Side-chain swaps in a minibinder against a HicB family antitoxin

The starting design is a helical minibinder of 65 residues that lies across helices and strands of its target, a bacterial HicB family antitoxin from a type II toxin-antitoxin system. Every structure and outcome described here is computed rather than measured.

Target sequence: MSSLHLTADLGFKNEKYHVGLSLVEFEEDNVTIIYSPALDLSGYGYTQSEAKQSFWEALHEFFRYTNNKKTLDKVLKELGWDIKGSKKKPKFNPPKDSDLVSINPLYNEIVNNKSYKVSREDVEFAY

Starting binder sequence: DIETAEFYAEELAKFPKGSSIGARLRRASAVRFLSKDELQIVLDILKENGMSDEYIEAVVEAYNQ

In silico complex, binder last:
């Protein structure tokens, strides 16, 4: 699979983790939006390339910020993730797409009101 | 964290404002995980860059969702 390599070097000597996430892409007012329902993060641009870059930057900043504040696990749990295992070796399980559609009003609006494309991306992050 | 606030203030300034799904996603994505102190820094930067009071209120609304 040709996945985006969404890895950011955070300068920390943290372990690397991989999760598969759905990304939703749609157009609105000549803007391309790329949205991750599991993270409730979006990127946008006037071209697909710009939107992908914007999303990557948002993703990098999200992980940088939450790791810096030591809140990643709390934020993911609030987003519906299931985090198992020990503090040293956690296992991150994103929520099901069906659960996200029912609890996230903006995601629900997208699926009901927009012509969208879905892709699967392997996201690597440090924790 | 001023670097974080500057990043999100810049992102908020780039694209058209409004009530569309994309605009609401953009505002929420930029601010929802910030502390109140960090949000205030973002709002101050937006005000310094000439954003309207109406737009500032929309950003606050996204934070409080």
């Amino acid at each position: 699979m040709s996945s985006l390599h969404l890895t950011a070097d955070l300068g920390f000597k943290n372990e690397k983790y991989h999760v598969g996430l759905s990304l939703v892409e749609f157009e609105e007012d000549n803007v391309t939006i790329i949205y991750s329902p599991a993270l409730d993060l979006s990127g946008y641009g006037y071209t697909q390339s710009e939107a992908k870059q914007s999303f990557w930057e948002a993703l990098h900043e999200f992980f940088r910020y939450t790791n810096n504040k030591k809140t990643l696990d709390k934020v993911l749990k609030e987003l519906g993730w299931d985090i198992k295992g020990s503090k040293k070796k956690p296992k991150f399980n994103p929520p099901k797409d069906s659960d996200l559609v029912s609890i996230n009003p903006l995601y629900n609006e997208i699926v009901n009101n927009k012509s969208y494309k879905v892709s699967r991306e392997d996201v690597e992050f440090a924790y | 964290d001023i670097e974080t606030a500057e990043f999100y203030a810049e992102e908020l300034a780039k694209f058209p404002k409004g009530s569309s799904i994309g605009a609401r996603l953009r505002r929420a994505s930029a601010v929802r995980f910030l502390s109140k102190d960090e949000l205030q820094i973002v709002l101050d930067i937006l005000k310094e860059n000439g954003m309207s009071d109406e737009y500032i209120e929309a950003v606050v609304e996204a934070y409080n969702q």

The binder's first helix runs along target Glu57, Glu61, Arg64 and Tyr65. Its second helix begins at target Glu28 and sets Leu25 against target Phe26, Tyr35 and Leu106. The following loop and third helix return to target Tyr65. Each round makes two swaps in the parent, the best binder so far.

Round 1 puts tyrosine in place of Phe7 and lysine in place of Arg26. The pair is predicted to be neutral, and the parent stays. Tyr7 still rests on target Glu61 but leaves Glu57, while Lys26 lies against target Tyr44 as the arginine did.

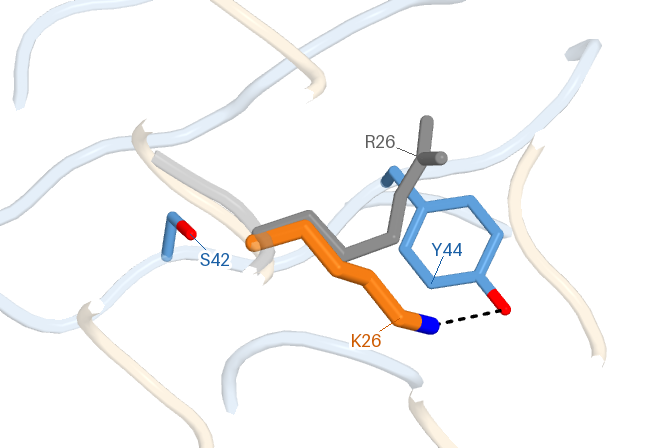
Lysine in place of Arg26 near target Ser42 and Tyr44, with the old side chain gray, the new one orange and target residues blue. Dashes in these pictures mark polar contacts in a single prediction; the text goes by what most predictions agree on, which may be fewer bonds.

Round 2 tries tyrosine in place of Phe15 and isoleucine in place of Leu25. The modelled interaction is about the same, so neither is kept. Tyr15 adds a hydrogen bond to target Tyr44 but loses contact with Tyr46. Ile25 holds the leucine's partners and also reaches target Ile110, suggesting that this hydrophobic patch accepts either shape.

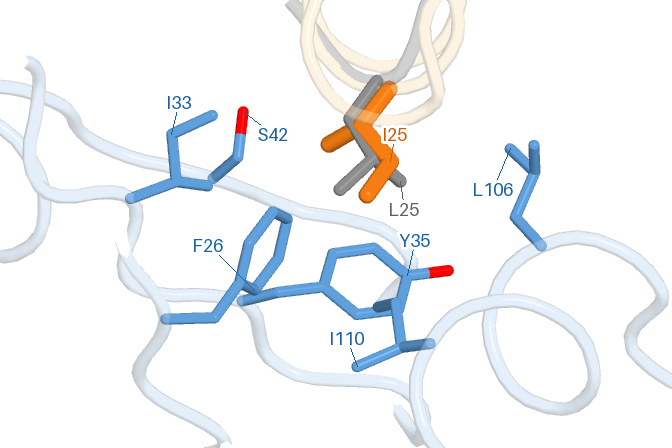
Isoleucine in place of Leu25 among target Phe26, Tyr35, Leu106 and Ile110.

In round 3, methionine in place of Pro16 and proline in place of Gly22 are predicted to destabilize the complex. No reliable pose emerges. In the parent, Pro16 has no steady partner, but the backbone of Gly22 hydrogen bonds to target Glu28. Proline lacks an amide hydrogen to donate, which may explain the loss.

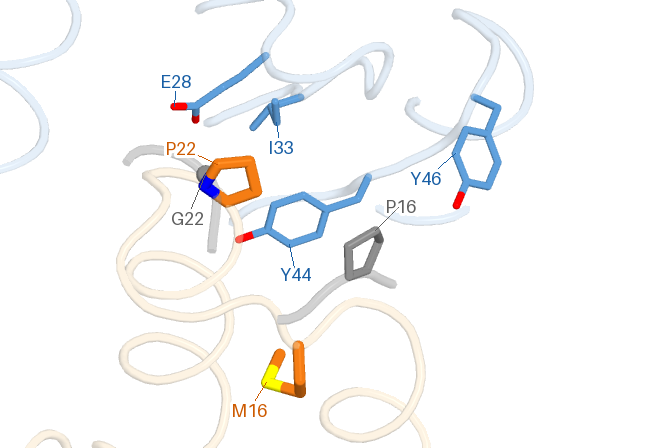
Proline in place of Gly22 and methionine in place of Pro16, with target Glu28, Ile33, Tyr44 and Tyr46.

Round 4 brings serine in place of Thr4 and valine in place of Arg26. The pair is predicted to be beneficial and enters the parent. Ser4 retains the hydrogen bond to target Glu61 and the contact with Tyr65, though not the bond to Arg64. Val26 still meets target Tyr44, so that contact apparently needs no long, charged side chain. Binder Asp1 now touches target Tyr65, and binder Phe15 reaches target Val31. Neither swap can be credited alone.

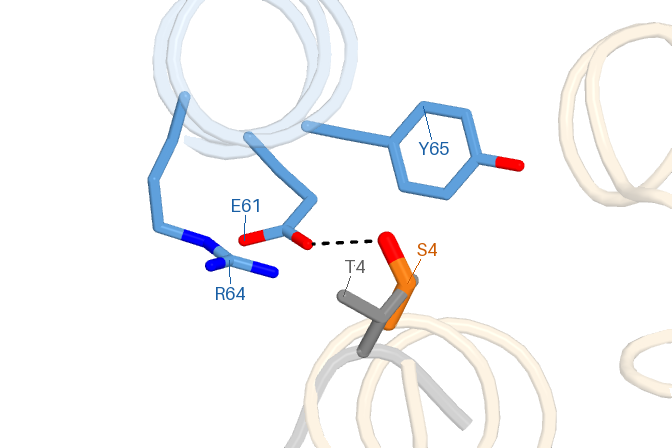
Serine in place of Thr4 beside target Glu61, Arg64 and Tyr65.

With alanine in place of Glu11 and valine in place of Arg32, in round 5, the modelled interaction gets weaker. Ala11 removes a negative charge near target Glu57, but trades a backbone hydrogen bond to Tyr44 for simple packing. Val32 touches target Val75 and gives up the salt bridge to Asp40. The lost polar links probably outweigh the new nonpolar contacts.

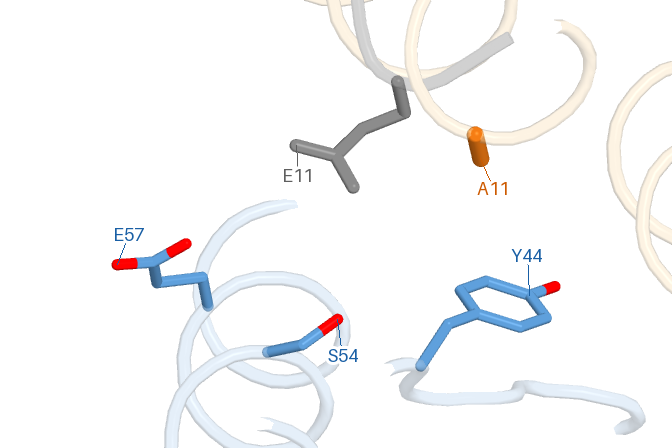
Alanine in place of Glu11 near target Tyr44, Ser54 and Glu57.

Round 6 puts glycine in place of Phe7 and glutamate in place of Arg24, a combination predicted to be deleterious. The binder cannot be placed with confidence. Glycine removes a ring that covered target Glu57, Ala58 and Glu61, and it tends to loosen helices. Glutamate reverses a charge that paired with target Glu109. Either could be responsible.

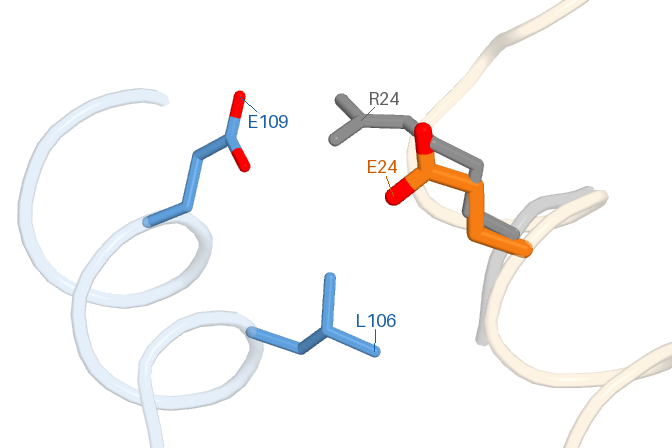
Glutamate in place of Arg24, with target Leu106 and Glu109.

Round 7 combines tyrosine in place of Ala23 with valine in place of Arg32. This is predicted to destabilize the complex, and the pose is uncertain. Valine again cannot form the salt bridge to target Asp40. Ala23 only grazes target Glu28 in the parent, so the effect of a bulky ring there is unclear.

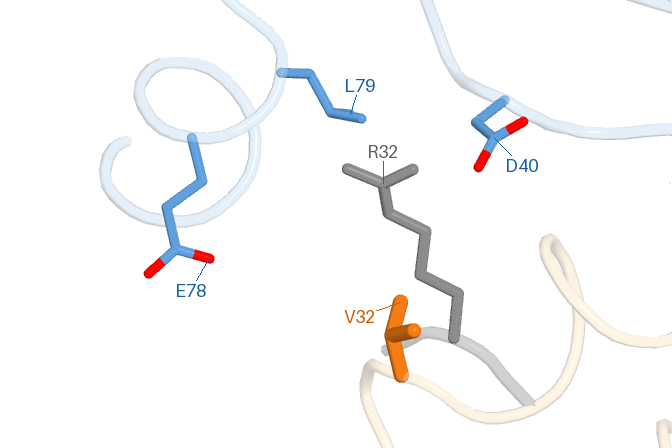
Valine in place of Arg32, with target Asp40, Glu78 and Leu79.

Leucine in place of Asp1 and aspartate in place of Leu25, in round 8, are predicted to be deleterious. There is no dependable pose, but the parent suggests two costs. Leucine cannot replace the salt bridge to target Arg64, and aspartate would bury a charge against target Phe26, Tyr35, Leu106 and Ile110, where isoleucine was tolerated.

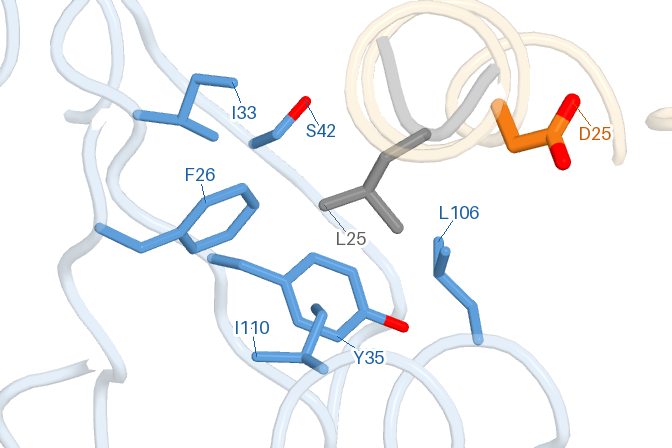
Aspartate in place of Leu25, with target Phe26, Tyr35, Leu106 and Ile110.

Round 9 tries phenylalanine in place of Asp1 and tyrosine in place of Phe7. The modelled interaction weakens. Phe1 loses the salt bridge to target Arg64 and only brushes Tyr65, while Tyr7 finds no lasting partner. Binder Ser4 also lets go of target Glu61 and Tyr65. Since Tyr7 belonged to a neutral pair earlier, suspicion leans toward position 1, although the parent has changed since then.

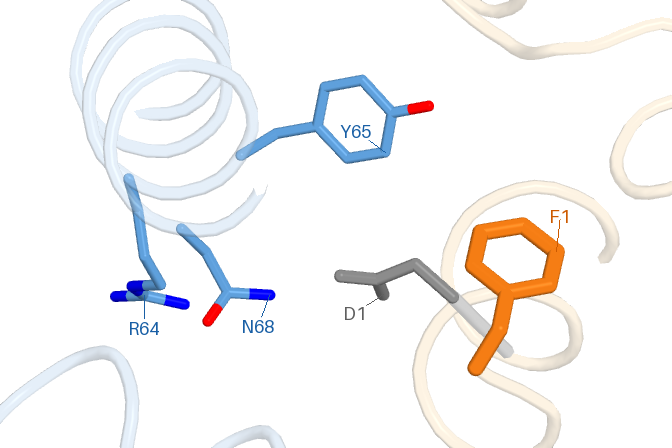
Phenylalanine in place of Asp1 near target Arg64, Tyr65 and Asn68.

In round 10, leucine in place of Phe7 and isoleucine in place of Ala23 are predicted to destabilize the complex severely. No trustworthy pose is found. Leucine may cover the target helix around Ala58 less well than a flat ring does, and the branched isoleucine may crowd the region near target Glu28.

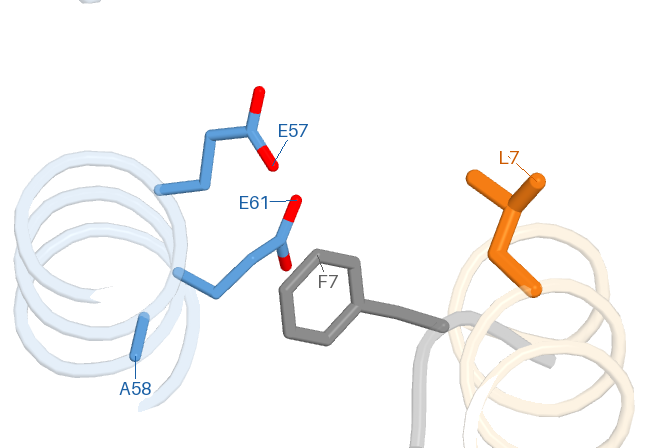
Leucine in place of Phe7, with target Glu57, Ala58 and Glu61.

Round 11 puts glutamate in place of Asp1 and glutamine in place of Glu38. Together they are predicted to be deleterious. Neither new residue keeps a steady contact, so the salt bridges to target Arg64 and Lys69 disappear, along with both residues' hold on Tyr65. Even chemically similar replacements can apparently unseat this end of the interface.

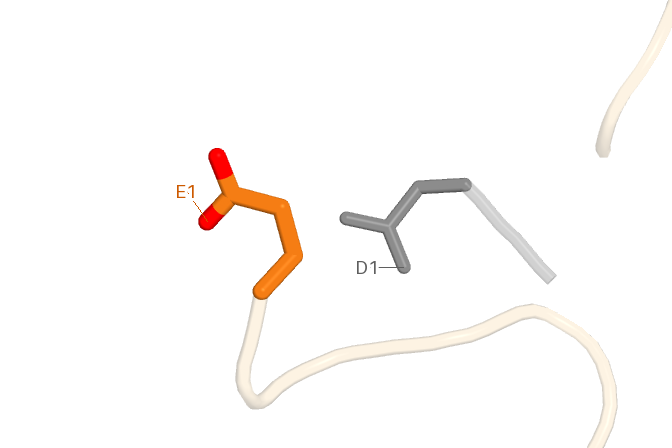
Glutamate in place of Asp1, with the old binder laid onto the new pose and no target residue close enough to draw.

Round 12 pairs tyrosine in place of Phe7 with isoleucine in place of Arg32, and the modelled interaction gets weaker. Tyr7 leaves the phenylalanine's site and merely skims target Ser54. Ile32 hardly reaches target Tyr65 and cannot pair with Asp40. Every replacement of Arg32 has accompanied a setback, which argues for its salt bridge without isolating it.

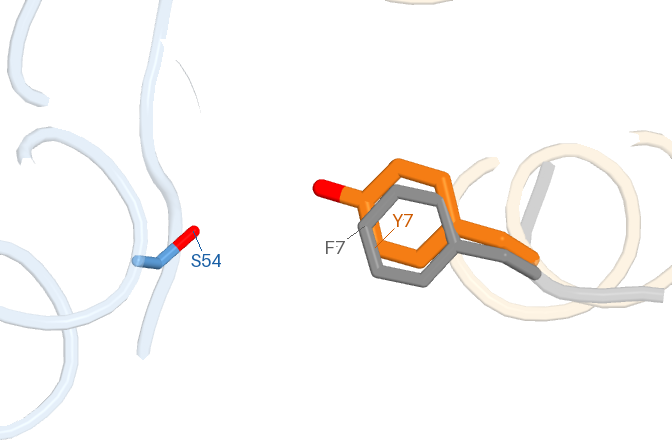
Tyrosine in place of Phe7 near target Ser54, with the old binder laid onto the new pose.

Valine in place of Leu34 and arginine in place of Ser35, in round 13, are predicted to destabilize the complex. The binding arrangement is left unresolved. In the parent, Leu34 leans on target Tyr65 and Ser35 lightly touches it. Valine may fall short of that ring, or arginine may disturb the loop.

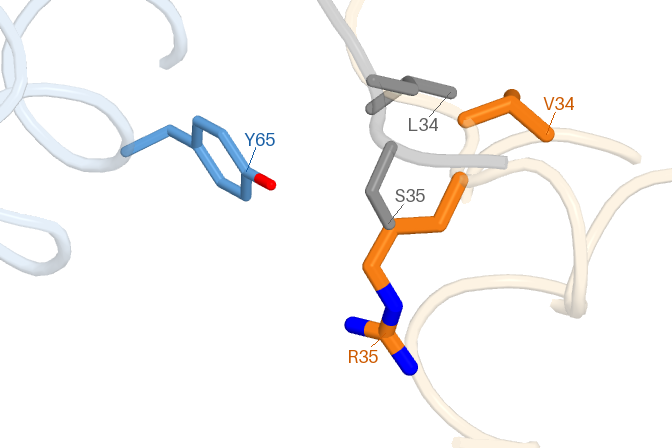
Arginine in place of Ser35 and valine in place of Leu34, with target Tyr65.

Round 14 puts alanine in place of both Phe15 and Gly22. The modelled interaction gets much stronger, and this design becomes the parent. Ala22 keeps the backbone hydrogen bond to target Glu28 and adds packing against Glu28 and Ile33. Its methyl group plausibly fills a small gap and steadies the helix while preserving the amide hydrogen that proline lacked. Ala15 gives up target Val31 and Ile33 but stays against Tyr44 and gains a backbone hydrogen bond to it. Binder Pro16 settles against the same tyrosine. The gain belongs to the two swaps jointly.

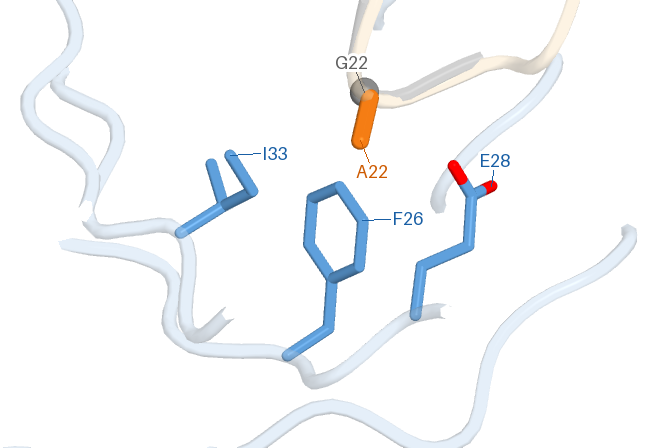
Alanine in place of Gly22 beside target Phe26, Glu28 and Ile33.

Round 15 brings glutamine in place of Glu3 and phenylalanine in place of Gly18. The pair is predicted to be strongly deleterious. Gln3 stays against target Arg64 without the former salt bridge, and position 18 has no steady contact before or after. The contacts hardly explain so large a loss. Perhaps the loop needs a backbone shape that glycine adopts more easily.

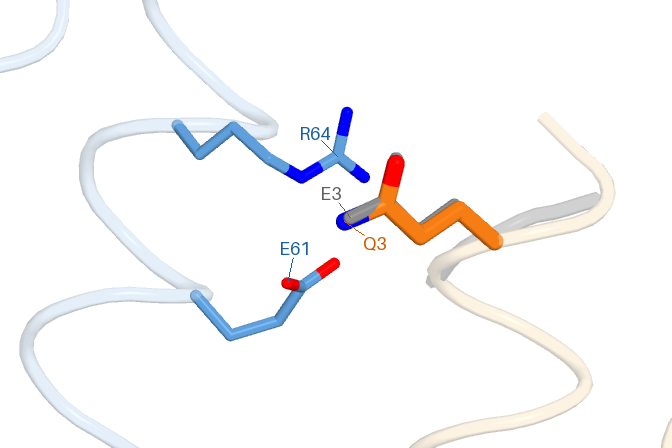
Glutamine in place of Glu3 near target Glu61 and Arg64.

In round 16, glutamine in place of Ser4 and tyrosine in place of Ser29 are predicted to destabilize the complex greatly. Gln4 hydrogen bonds to target Tyr65 instead of Glu61. Tyr29 spreads across target Leu41, Ser42 and Ala58, but binder Ala15 and Ala22 lose packing against target Tyr44 and Glu28, respectively. The larger side chains may gain local contact at the expense of a close fit elsewhere.

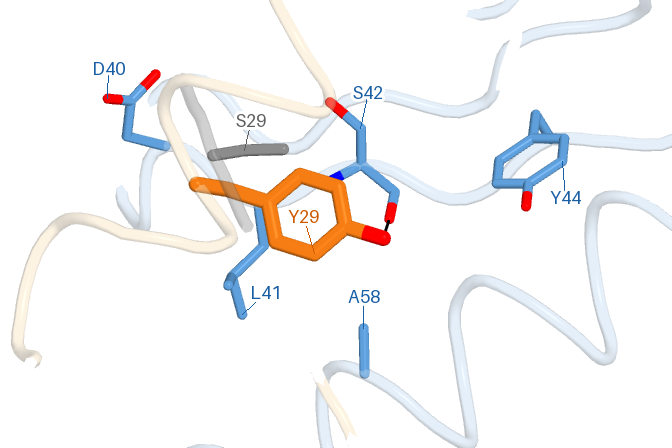
Tyrosine in place of Ser29 among target Asp40, Leu41, Ser42, Tyr44 and Ala58.

Round 17 tries aspartate in place of Ala15 and leucine in place of Val26. The modelled interaction becomes far weaker. Asp15 loses both the packing and the backbone bond to target Tyr44, and Leu26 only grazes target Ser42 and Tyr44. Length alone is an unlikely cause, since arginine and lysine at position 26 both lay against that ring. The charge of aspartate or the branching of leucine may be at fault.

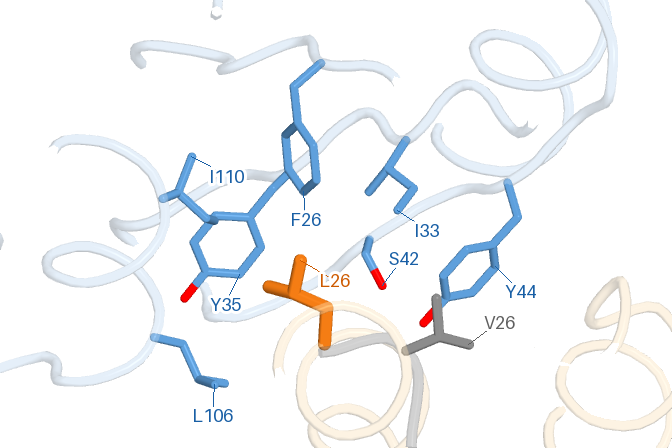
Leucine in place of Val26, with target residues including Ile33, Ser42 and Tyr44.

Round 18 puts glutamine in place of Glu3 and aspartate in place of Glu38. The pair is predicted to stabilize the complex and is carried forward. Gln3 gives up the salt bridge to target Arg64, but replaces a like-charge encounter with target Glu61 by a hydrogen bond. The shorter Asp38 retains the links to target Tyr65 and Lys69 that glutamine lost, suggesting that charge matters here. Because round 15 introduced Gln3 into the same parent, its loss now points more toward Phe18.

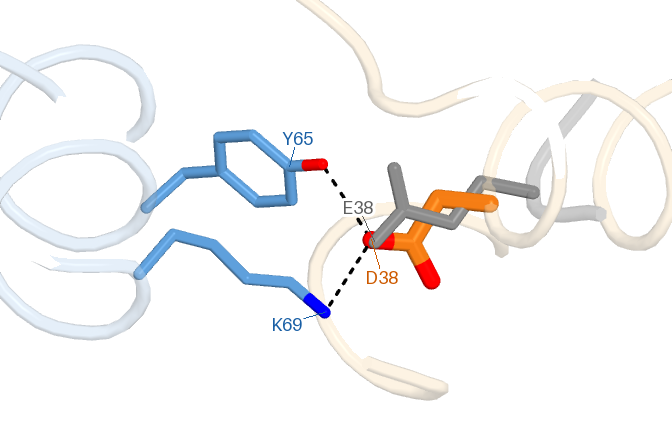
Aspartate in place of Glu38 beside target Tyr65 and Lys69.

Round 19 combines methionine in place of Phe7 with phenylalanine in place of Leu34. The result is predicted to be strongly deleterious, and the parent stays. Met7 touches target Glu57 and Glu61 but misses Ala58, and binder Gln3 loses its bond to target Glu61. Phe34 meets target Tyr65 as leucine did. These modest changes do not fully explain the size of the loss.

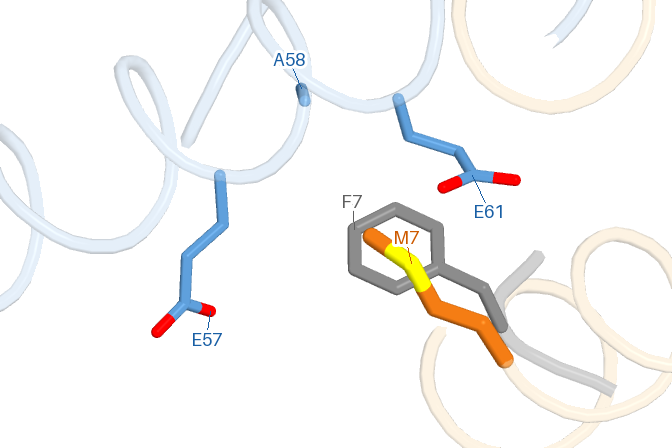
Methionine in place of Phe7 beside target Glu57, Ala58 and Glu61.

The best design overall comes from round 18 and is predicted to bind far better than the start. It carries the new residues Gln3, Ser4, Ala15, Ala22, Val26 and Asp38, and its interface is modelled with confidence.

Final binder sequence: DIQSAEFYAEELAKAPKGSSIAARLVRASAVRFLSKDDLQIVLDILKENGMSDEYIEAVVEAYNQ

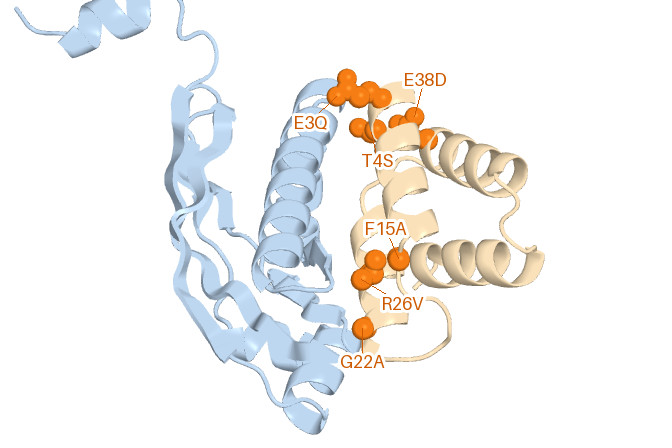
The whole final complex, with the target pale blue, the binder pale orange and side chains that differ from the start as orange spheres.

Since all swaps came in pairs, the preferences of single positions remain inferences. Along the target helix bearing Glu61 and Tyr65, the predictions favor a binder with aspartate at position 1, uncharged hydrogen bonding through Gln3 and Ser4, phenylalanine at 7 and leucine at 34. An acidic residue at 38 complements target Lys69.

Across the target's strands, they favor small binder side chains that allow a close approach: Ala15 and Val26 at target Tyr44, Ala22 at target Glu28 and Ile33, and Ser29 at target Ser42. Binder position 25 suits leucine or isoleucine, while arginines at 24 and 32 pair with target Glu109 and Asp40.

The predictions argue against proline at binder position 22, negative charge at 15, 24 or 25, nonaromatic residues at 7, hydrophobic replacements at 1 or 32, and added bulk at 4, 18, 23 or 29. They favor a snug fit that preserves backbone hydrogen bonds, with a hydrophobic contact at position 25 and complementary charges around it.